Mutating a nanobody against Gimesia MoeB

The target is the molybdopterin biosynthesis protein MoeB from Gimesia: MQTISTTELRGKMQRNEKGILVNTLTQDEFEKAHIPNSLNIPEQQDDFVSQVEQAAGSKELPVIVYCASQECGSSEQAAQKLEQAGFSNVYDYEGGANSWSEAGEQLVAGA

The starting nanobody, numbered sequentially rather than by an antibody scheme: QVQLQESGGGLVQAGGSLRLSCAASGSISRFILMGWYRQAPGKEREFVAGITFTGNTYYADSVKGRFTISRDNAKNTVYLQMNSLKPEDTAVYYCAVSENAGYWRGPSDEEEYDYWGQGTQVTVSS

Computed backbone of the complex, before any changes:
């Protein structure tokens, strides 16, 4: 399992690289604050892996998972589930929404 | 390729409701982003609403609380429920879809959408 830094994630977004950004929190937590244009797929739901595969369209597309902060474990668990399911390009943004905001980037609210 | 077909437009009195739909053919459950835009005569096309594959919704300030976007991933169809319609909502409404996202600039950015419908006229009389 690989990790990704705030600088690396910002770079991917600036270059409009192919991939999806997945927020692994519950819908209620996602709606309070999330990185713009991320998809909410809660790690605890039974169909997590199939929902990520449907959103990505393949197991080879880069998938970046994150949650609220470095203390949040759901993104690490999500990355492990995806790798065990055969996804080949999985990254955990361990710093999560908190690190994104601390770096001066925008968080958004809403459904 | 992808074909988009809008329906549900028409003439309605102010305060009324319409429901637009847009069916996309060709791909199933691969449209990361579906949205609605509108263009009134003499104006630039503007964002109305967008919805991600997982159901996250985004609205222009002018329609929040009155319009509701939804989607049916099994049918590759996006809907726009328009309530409390006003004469200023009169426009041609376009649906748009994005097949595979990059790490996006946002659902209100027209460059994120790969395919566009022909448009359906909505006319709200006073």
């Amino acid at each position: 399992m690989q990790t990704i830094s705030t600088t690396e994630l910002r770079g991917k977004m600036q270059r409009n690289e192919k991939g999806i950004l997945v927020n692994t929190l519950t819908q209620d937590e996602f709606e309070k604050a999330h990185i713009p244009n991320s998809l909410n797929i809660p790690e605890q739901q039974d169909d997590f892996v199939s929902q990520v595969e449907q959103a990505a369209g393949s197991k080879e597309l880069p998938v970046i998972v994150y949650c609220a902060s470095q203390e949040c474990g759901s993104s690490e668990q999500a990355a492990q589930k995806l790798e065990q399911a055969g996804f080949s390009n999985v990254y955990d943004y361990e710093g999560g929404a908190n690190s994104w905001s601390e770096a001066g980037e925008q968080l958004v609210a809403g459904a | 390729q992808v074909q988009l077909q809008e329906s549900g437009g028409g003439l309605v009195q102010a305060g009324g409701s319409l429901r637009l739909s847009c069916a996309a053919s060709g791909s199933i459950s691969r449209f990361i982003l579906m949205g609605w835009y509108r263009q009134a005569p003499g104006k630039e096309r503007e964002f109305v609403a967008g919805i991600t594959f997982t159901g996250n919704t985004y609205y222009a300030d002018s329609v929040k609380g009155r319009f509701t976007i939804s989607r049916d991933n099994a049918k590759n169809t996006v809907y726009l429920q328009m309530n409390s319609l006003k004469p200023e909502d009169t426009a041609v409404y376009y649906c748009a879809v994005s097949e595979n996202a990059g790490y996006w600039r946002g659902p209100s950015d027209e460059e994120e959408y790969d395919y566009w419908g022909q448009g359906t006229q909505v006319t709200v009389s006073s």

All structures and binding effects here are computed predictions, not measurements.

According to the prediction, the W104F mutant binds MoeB worse than the starting design. Binder W104, in CDR3, rests against target N37 and hydrogen bonds to it through its backbone. With phenylalanine the nanobody cannot be placed reliably, so there are no new contacts to explain the loss. The starting design remains the parent, meaning the best design so far, on which each mutant is built.

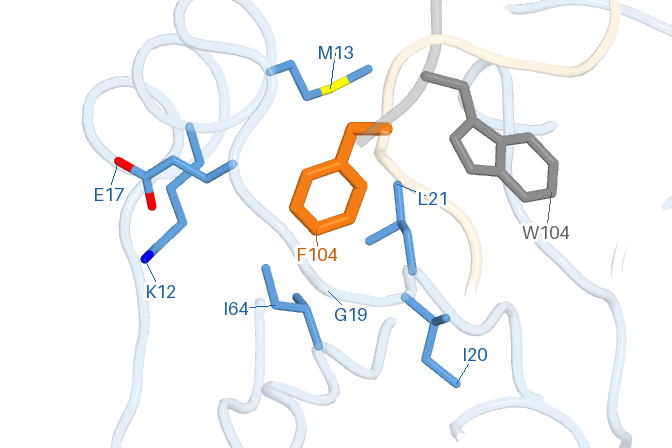
W104F near target M13, I20 and I64, with the old side chain gray, the new one orange and target residues blue. The close-ups each come from a single predicted structure, whose polar contacts are dashed; the text follows the consensus of the predictions, so the two can differ.

If R30D is made, binding is likely to be poorer. Binder R30, in CDR1, only grazes target A56 and G57, and the mutant's pose is uncertain. Reversing the charge may matter, but such light contacts don't account for the result.

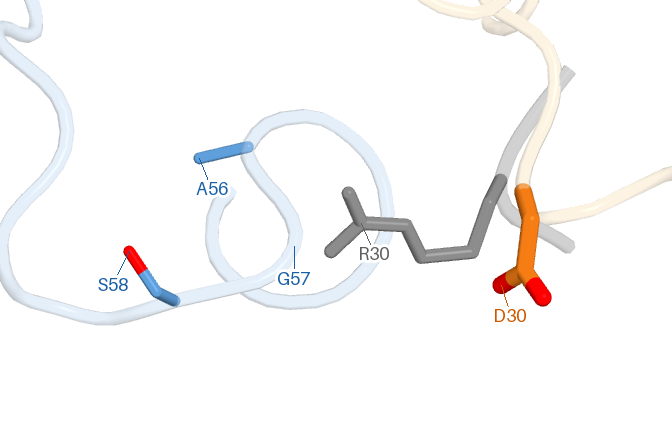
R30D laid onto the parent's pose, beside target A56, G57 and S58.

Following T52I, the complex is predicted to be less stable. Binder T52, in CDR2, sits against target L39. Isoleucine looks like a natural partner for leucine, yet no dependable pose emerges. Perhaps the site lacks room, or the threonine hydroxyl helps shape the loop.

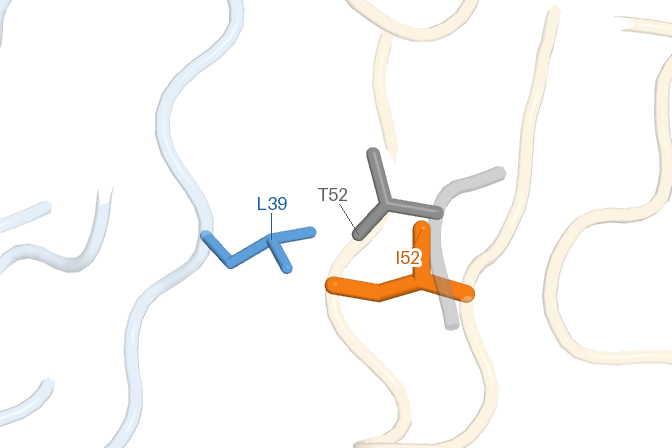
T52I next to target L39.

The mutant combining A101S, G102K and W104Y is predicted to bind worse than the parent. In the parent's CDR3, A101 and G102 skim the target loop around K18 and G19, while W104 meets target N37. The mutant has no clear binding mode. Losing glycine could restrict the turn, but no single mutation can be blamed.

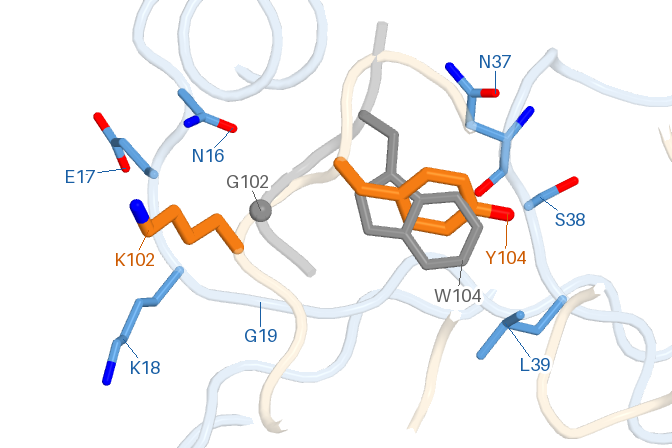
W104Y and G102K with target N16 to G19 and N37 to L39.

With T54N, N100H and W104F together, binding is likely to be better, and this mutant becomes the parent. Binder T54 lay against target I41, whereas the amide of N54 hydrogen bonds to target Q51 and the N40 backbone. Binder position 100 has no lasting contact before or after. Binder F104 lies on target S38 and L39 and pairs backbones with N37. The pose shifts, bringing binder F53 onto target I41 and Q51 and taking binder T52 off target L39. Since W104F alone was unfavorable, the gain seems to need at least one of its companions.

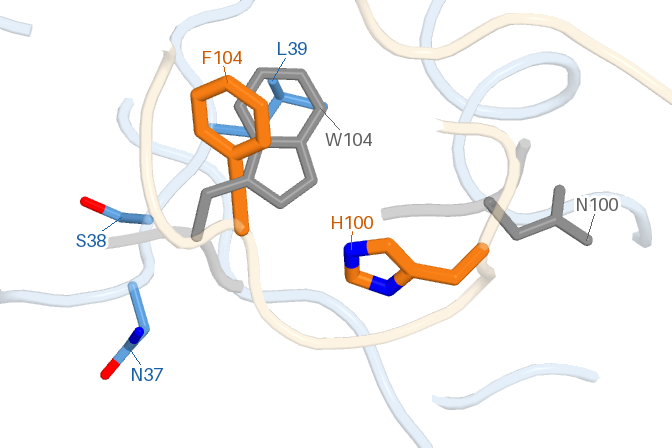
W104F and N100H by target N37, S38 and L39, with the old binder laid onto the new pose.

After N56K, Y103W and F104Y, the modelled complex is less stable. In the parent, N56 hydrogen bonds to target N40, Y103 covers target M13, G19, I20 and L21, and F104 lies on target S38 and L39. All the replacements are larger, so crowding is plausible, but the mutant's placement is too uncertain to tell.

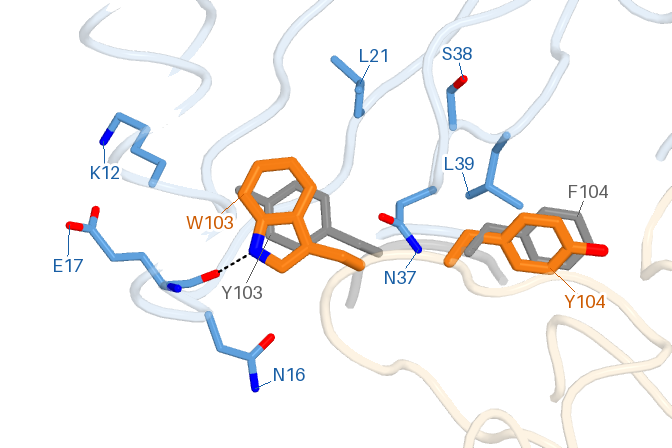
Y103W and F104Y with target K12, N16, E17, L21 and N37 to L39.

The prediction has the G55D mutant binding better than the parent, so D55 is carried forward. Neither glycine nor aspartate at this CDR2 position keeps a contact with MoeB, so the contacts don't explain the gain. An effect on loop shape or overall charge is possible.

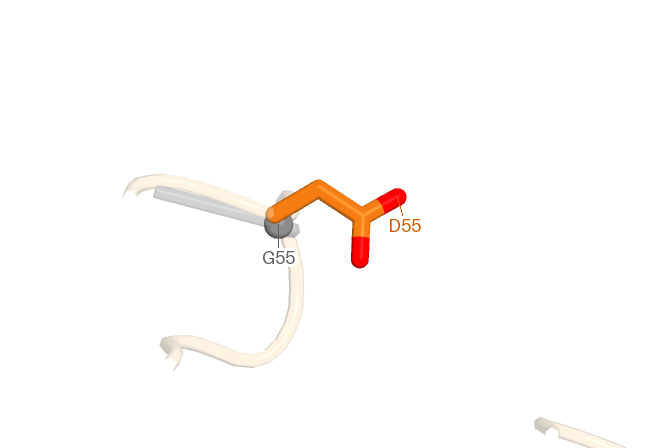
G55D, with no target residue close enough to draw.

If N56D, Y58R and F104M are made, binding is likely to be far poorer. Binder N56 hydrogen bonds to target N40, including its backbone, binder Y58 touches target A111, and binder F104 covers target S38 and L39. The mutant gives up an amide donor and both aromatic rings, and without a trustworthy pose these losses can't be separated.

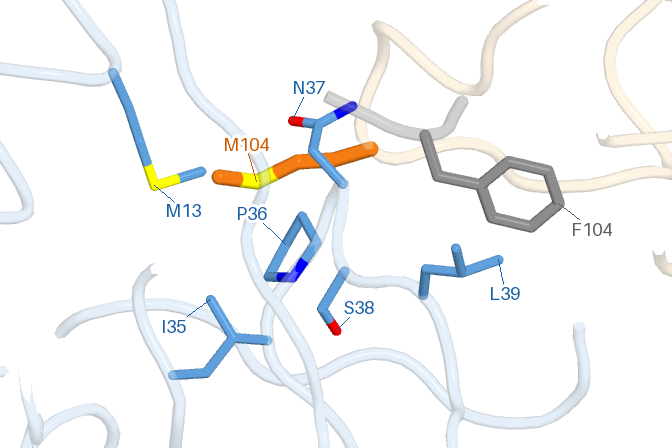
F104M laid onto the parent's pose, near target M13 and I35 to L39.

Following N56H, the complex is expected to be less stable. Histidine still touches target Q27 and N40 but loses asparagine's hydrogen bonds to N40, and the bond from binder T57's backbone to target Q27 goes too. This suggests that the position needs well-placed hydrogen bonding more than bulk.

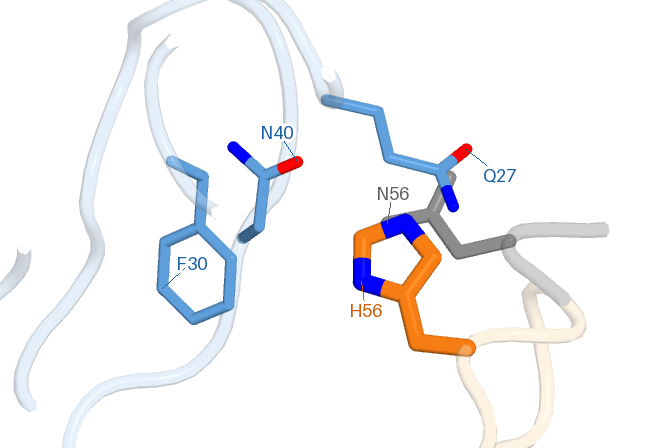
N56H among target Q27, F30 and N40.

According to the prediction, the I32V mutant binds far better than the parent, which it replaces. Binder I32, in CDR1, touched target A55, while valine, one carbon smaller, meets both Q54 and A55 on that helix. The pose shifts again. Binder Y58 gains target N37 and a hydrogen bond to the S38 backbone. Binder N56 and T57 let go of target Q27, and N56 loses its bond to the target N40 side chain while keeping the backbone one.

In this pose binder F104 occupies the target patch around M13, I20 and I64, originally held by binder Y103, which now lies on target N16 and K18. Trimming a side chain apparently lets the whole nanobody settle differently.

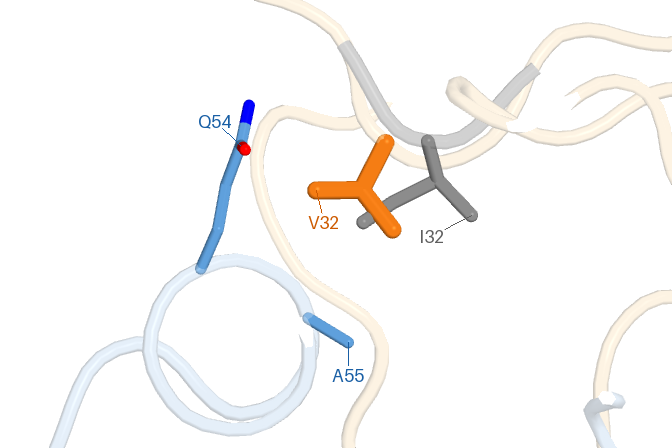
I32V against target Q54 and A55.

With Y103T, binding is likely to be poorer. Threonine keeps the backbone pairing with target G19 and adds a hydrogen bond to target N16, but no longer reaches K18. The new bond apparently doesn't make up for a broad ring lying against the lysine.

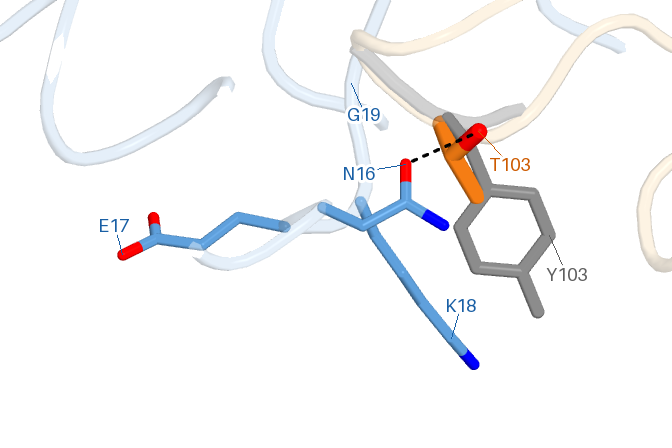
Y103T beside target N16 to G19.

Following F104W, the computed complex is far less stable. Binder F104 nestles among target K12, M13, E17 to I20 and I64, pairing backbones with E17 and G19. Tryptophan leaves that patch and merely brushes target N37, and binder Y58, Y103 and R105 lose contacts as well. The larger ring probably doesn't fit there. Tryptophan was preferred in the starting design, so the choice depends on the rest of the binder.

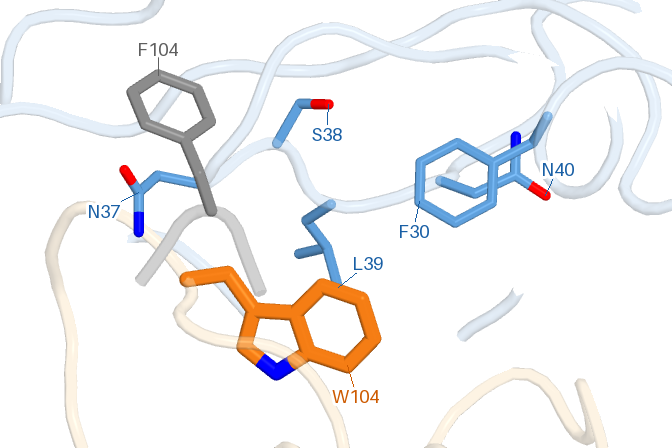
F104W near target F30 and N37 to N40, with the old binder laid onto the new pose.

The Y103S mutant is predicted to bind worse than the parent. Like threonine, serine hydrogen bonds to target N16 and holds the G19 backbone but gives up K18. Binder F104 gains target L21, while binder F53 and P107 lose target A55 and L39, respectively. Again, a small hydroxyl side chain seems a poor substitute for the ring.

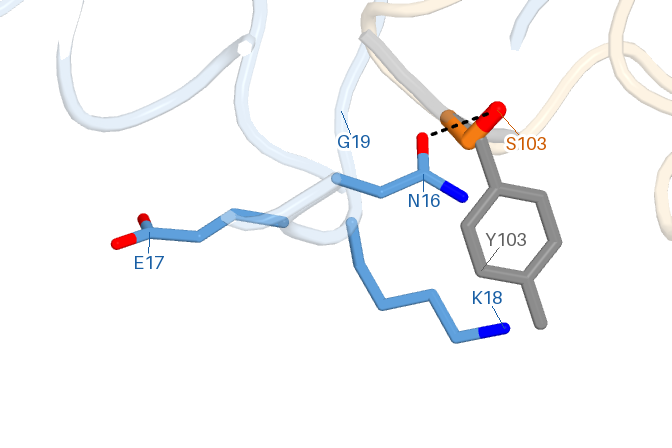
Y103S beside target N16 to G19.

If N56L, Y58I and E99N are made, binding is likely to be much poorer. Binder N56 and Y58 hydrogen bond to the target backbone at N40 and S38, while binder E99 hardly reaches target Q54. Leucine and isoleucine side chains can't make such bonds, which is a plausible cause, though the mutations come together and the mutant's pose is unresolved.

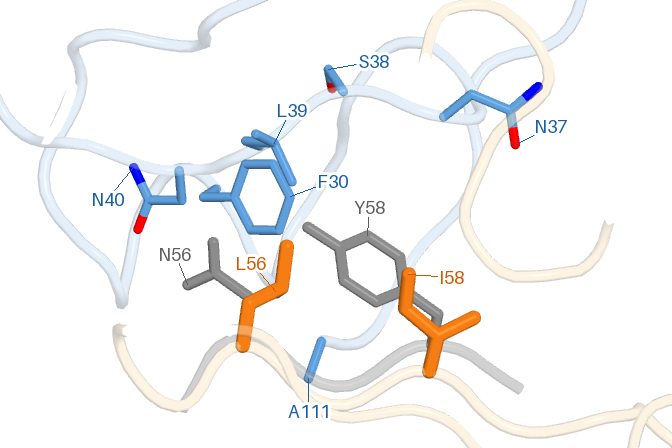
N56L and Y58I with target F30, N37 to N40 and A111.

After Y58R, H100Y and Y103W, the complex is predicted to be far less stable. Binder R58 loses the tyrosine's hold on target N37 and S38 and only grazes A111. Binder Y100 keeps target A56 but not G57 or the bond to Q54. Binder W103 spreads onto target L9, K12, M13 and L21, and in the shifted pose binder F104 returns to target N37 while binder N56 leaves target N40. Tryptophan may be displacing F104, although its effect isn't isolated.

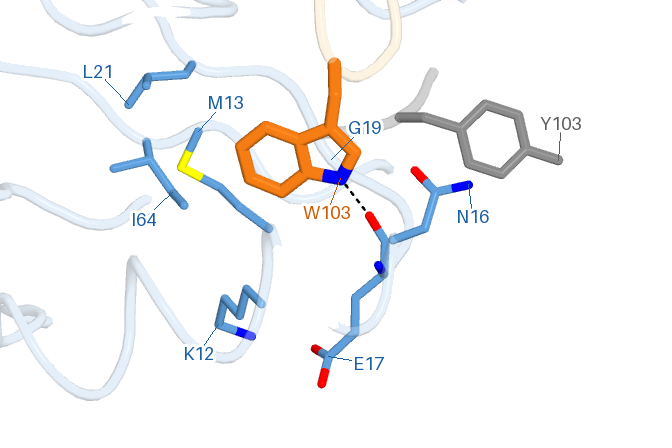
Y103W among target K12, M13, N16, E17 and L21.

According to the prediction, H100Y alone binds better than the parent, and it is kept. Histidine's hydrogen bond to the target Q54 backbone disappears, while contact with target A56 and G57 remains. The larger ring may cover that helix end better, though the contacts don't show why. The previous mutant's loss therefore probably involves Y58R, Y103W or both.

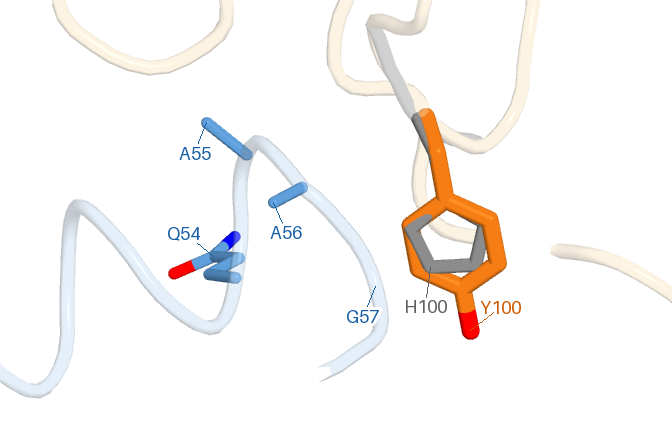
H100Y beside target Q54 to G57.

The best design carries I32V, T54N, G55D, N100Y and W104F, and is predicted to bind far better than the start, with a confidently modelled interface: QVQLQESGGGLVQAGGSLRLSCAASGSISRFVLMGWYRQAPGKEREFVAGITFNDNTYYADSVKGRFTISRDNAKNTVYLQMNSLKPEDTAVYYCAVSEYAGYFRGPSDEEEYDYWGQGTQVTVSS

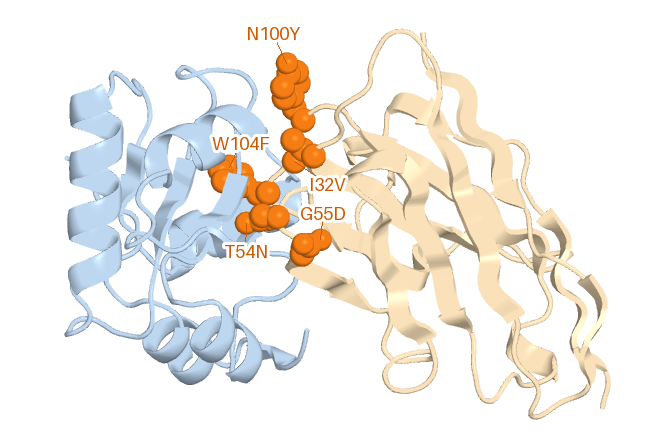
The whole final complex, with MoeB pale blue, the nanobody pale orange and side chains that differ from the start as orange spheres.

The predictions favor a binder that holds MoeB in three places. Around target M13, I20 and I64, they favor phenylalanine at binder 104, with tyrosine at 103 lying on target N16 and K18 and the backbone of binder 102 to 104 paired with target G19. Along target N37 to N40, they favor side chains that hydrogen bond to the backbone, here binder N54, N56 and Y58. On the target helix from Q51 to A56, they favor a compact valine at binder 32, alongside the rings of binder F53 and Y100. Aspartate at binder 55 is favored without any steady contact.

In this arrangement, the predictions argue against tryptophan at binder 104 and small polar residues at 103. Histidine at 56, aspartate at 30 and isoleucine at 52 were each disfavored in earlier parents, and every mutant replacing Y58 fared far worse, though always with other mutations present. Preferences can reverse as the pose moves, so a mutation rejected in one parent can be worth retesting in another.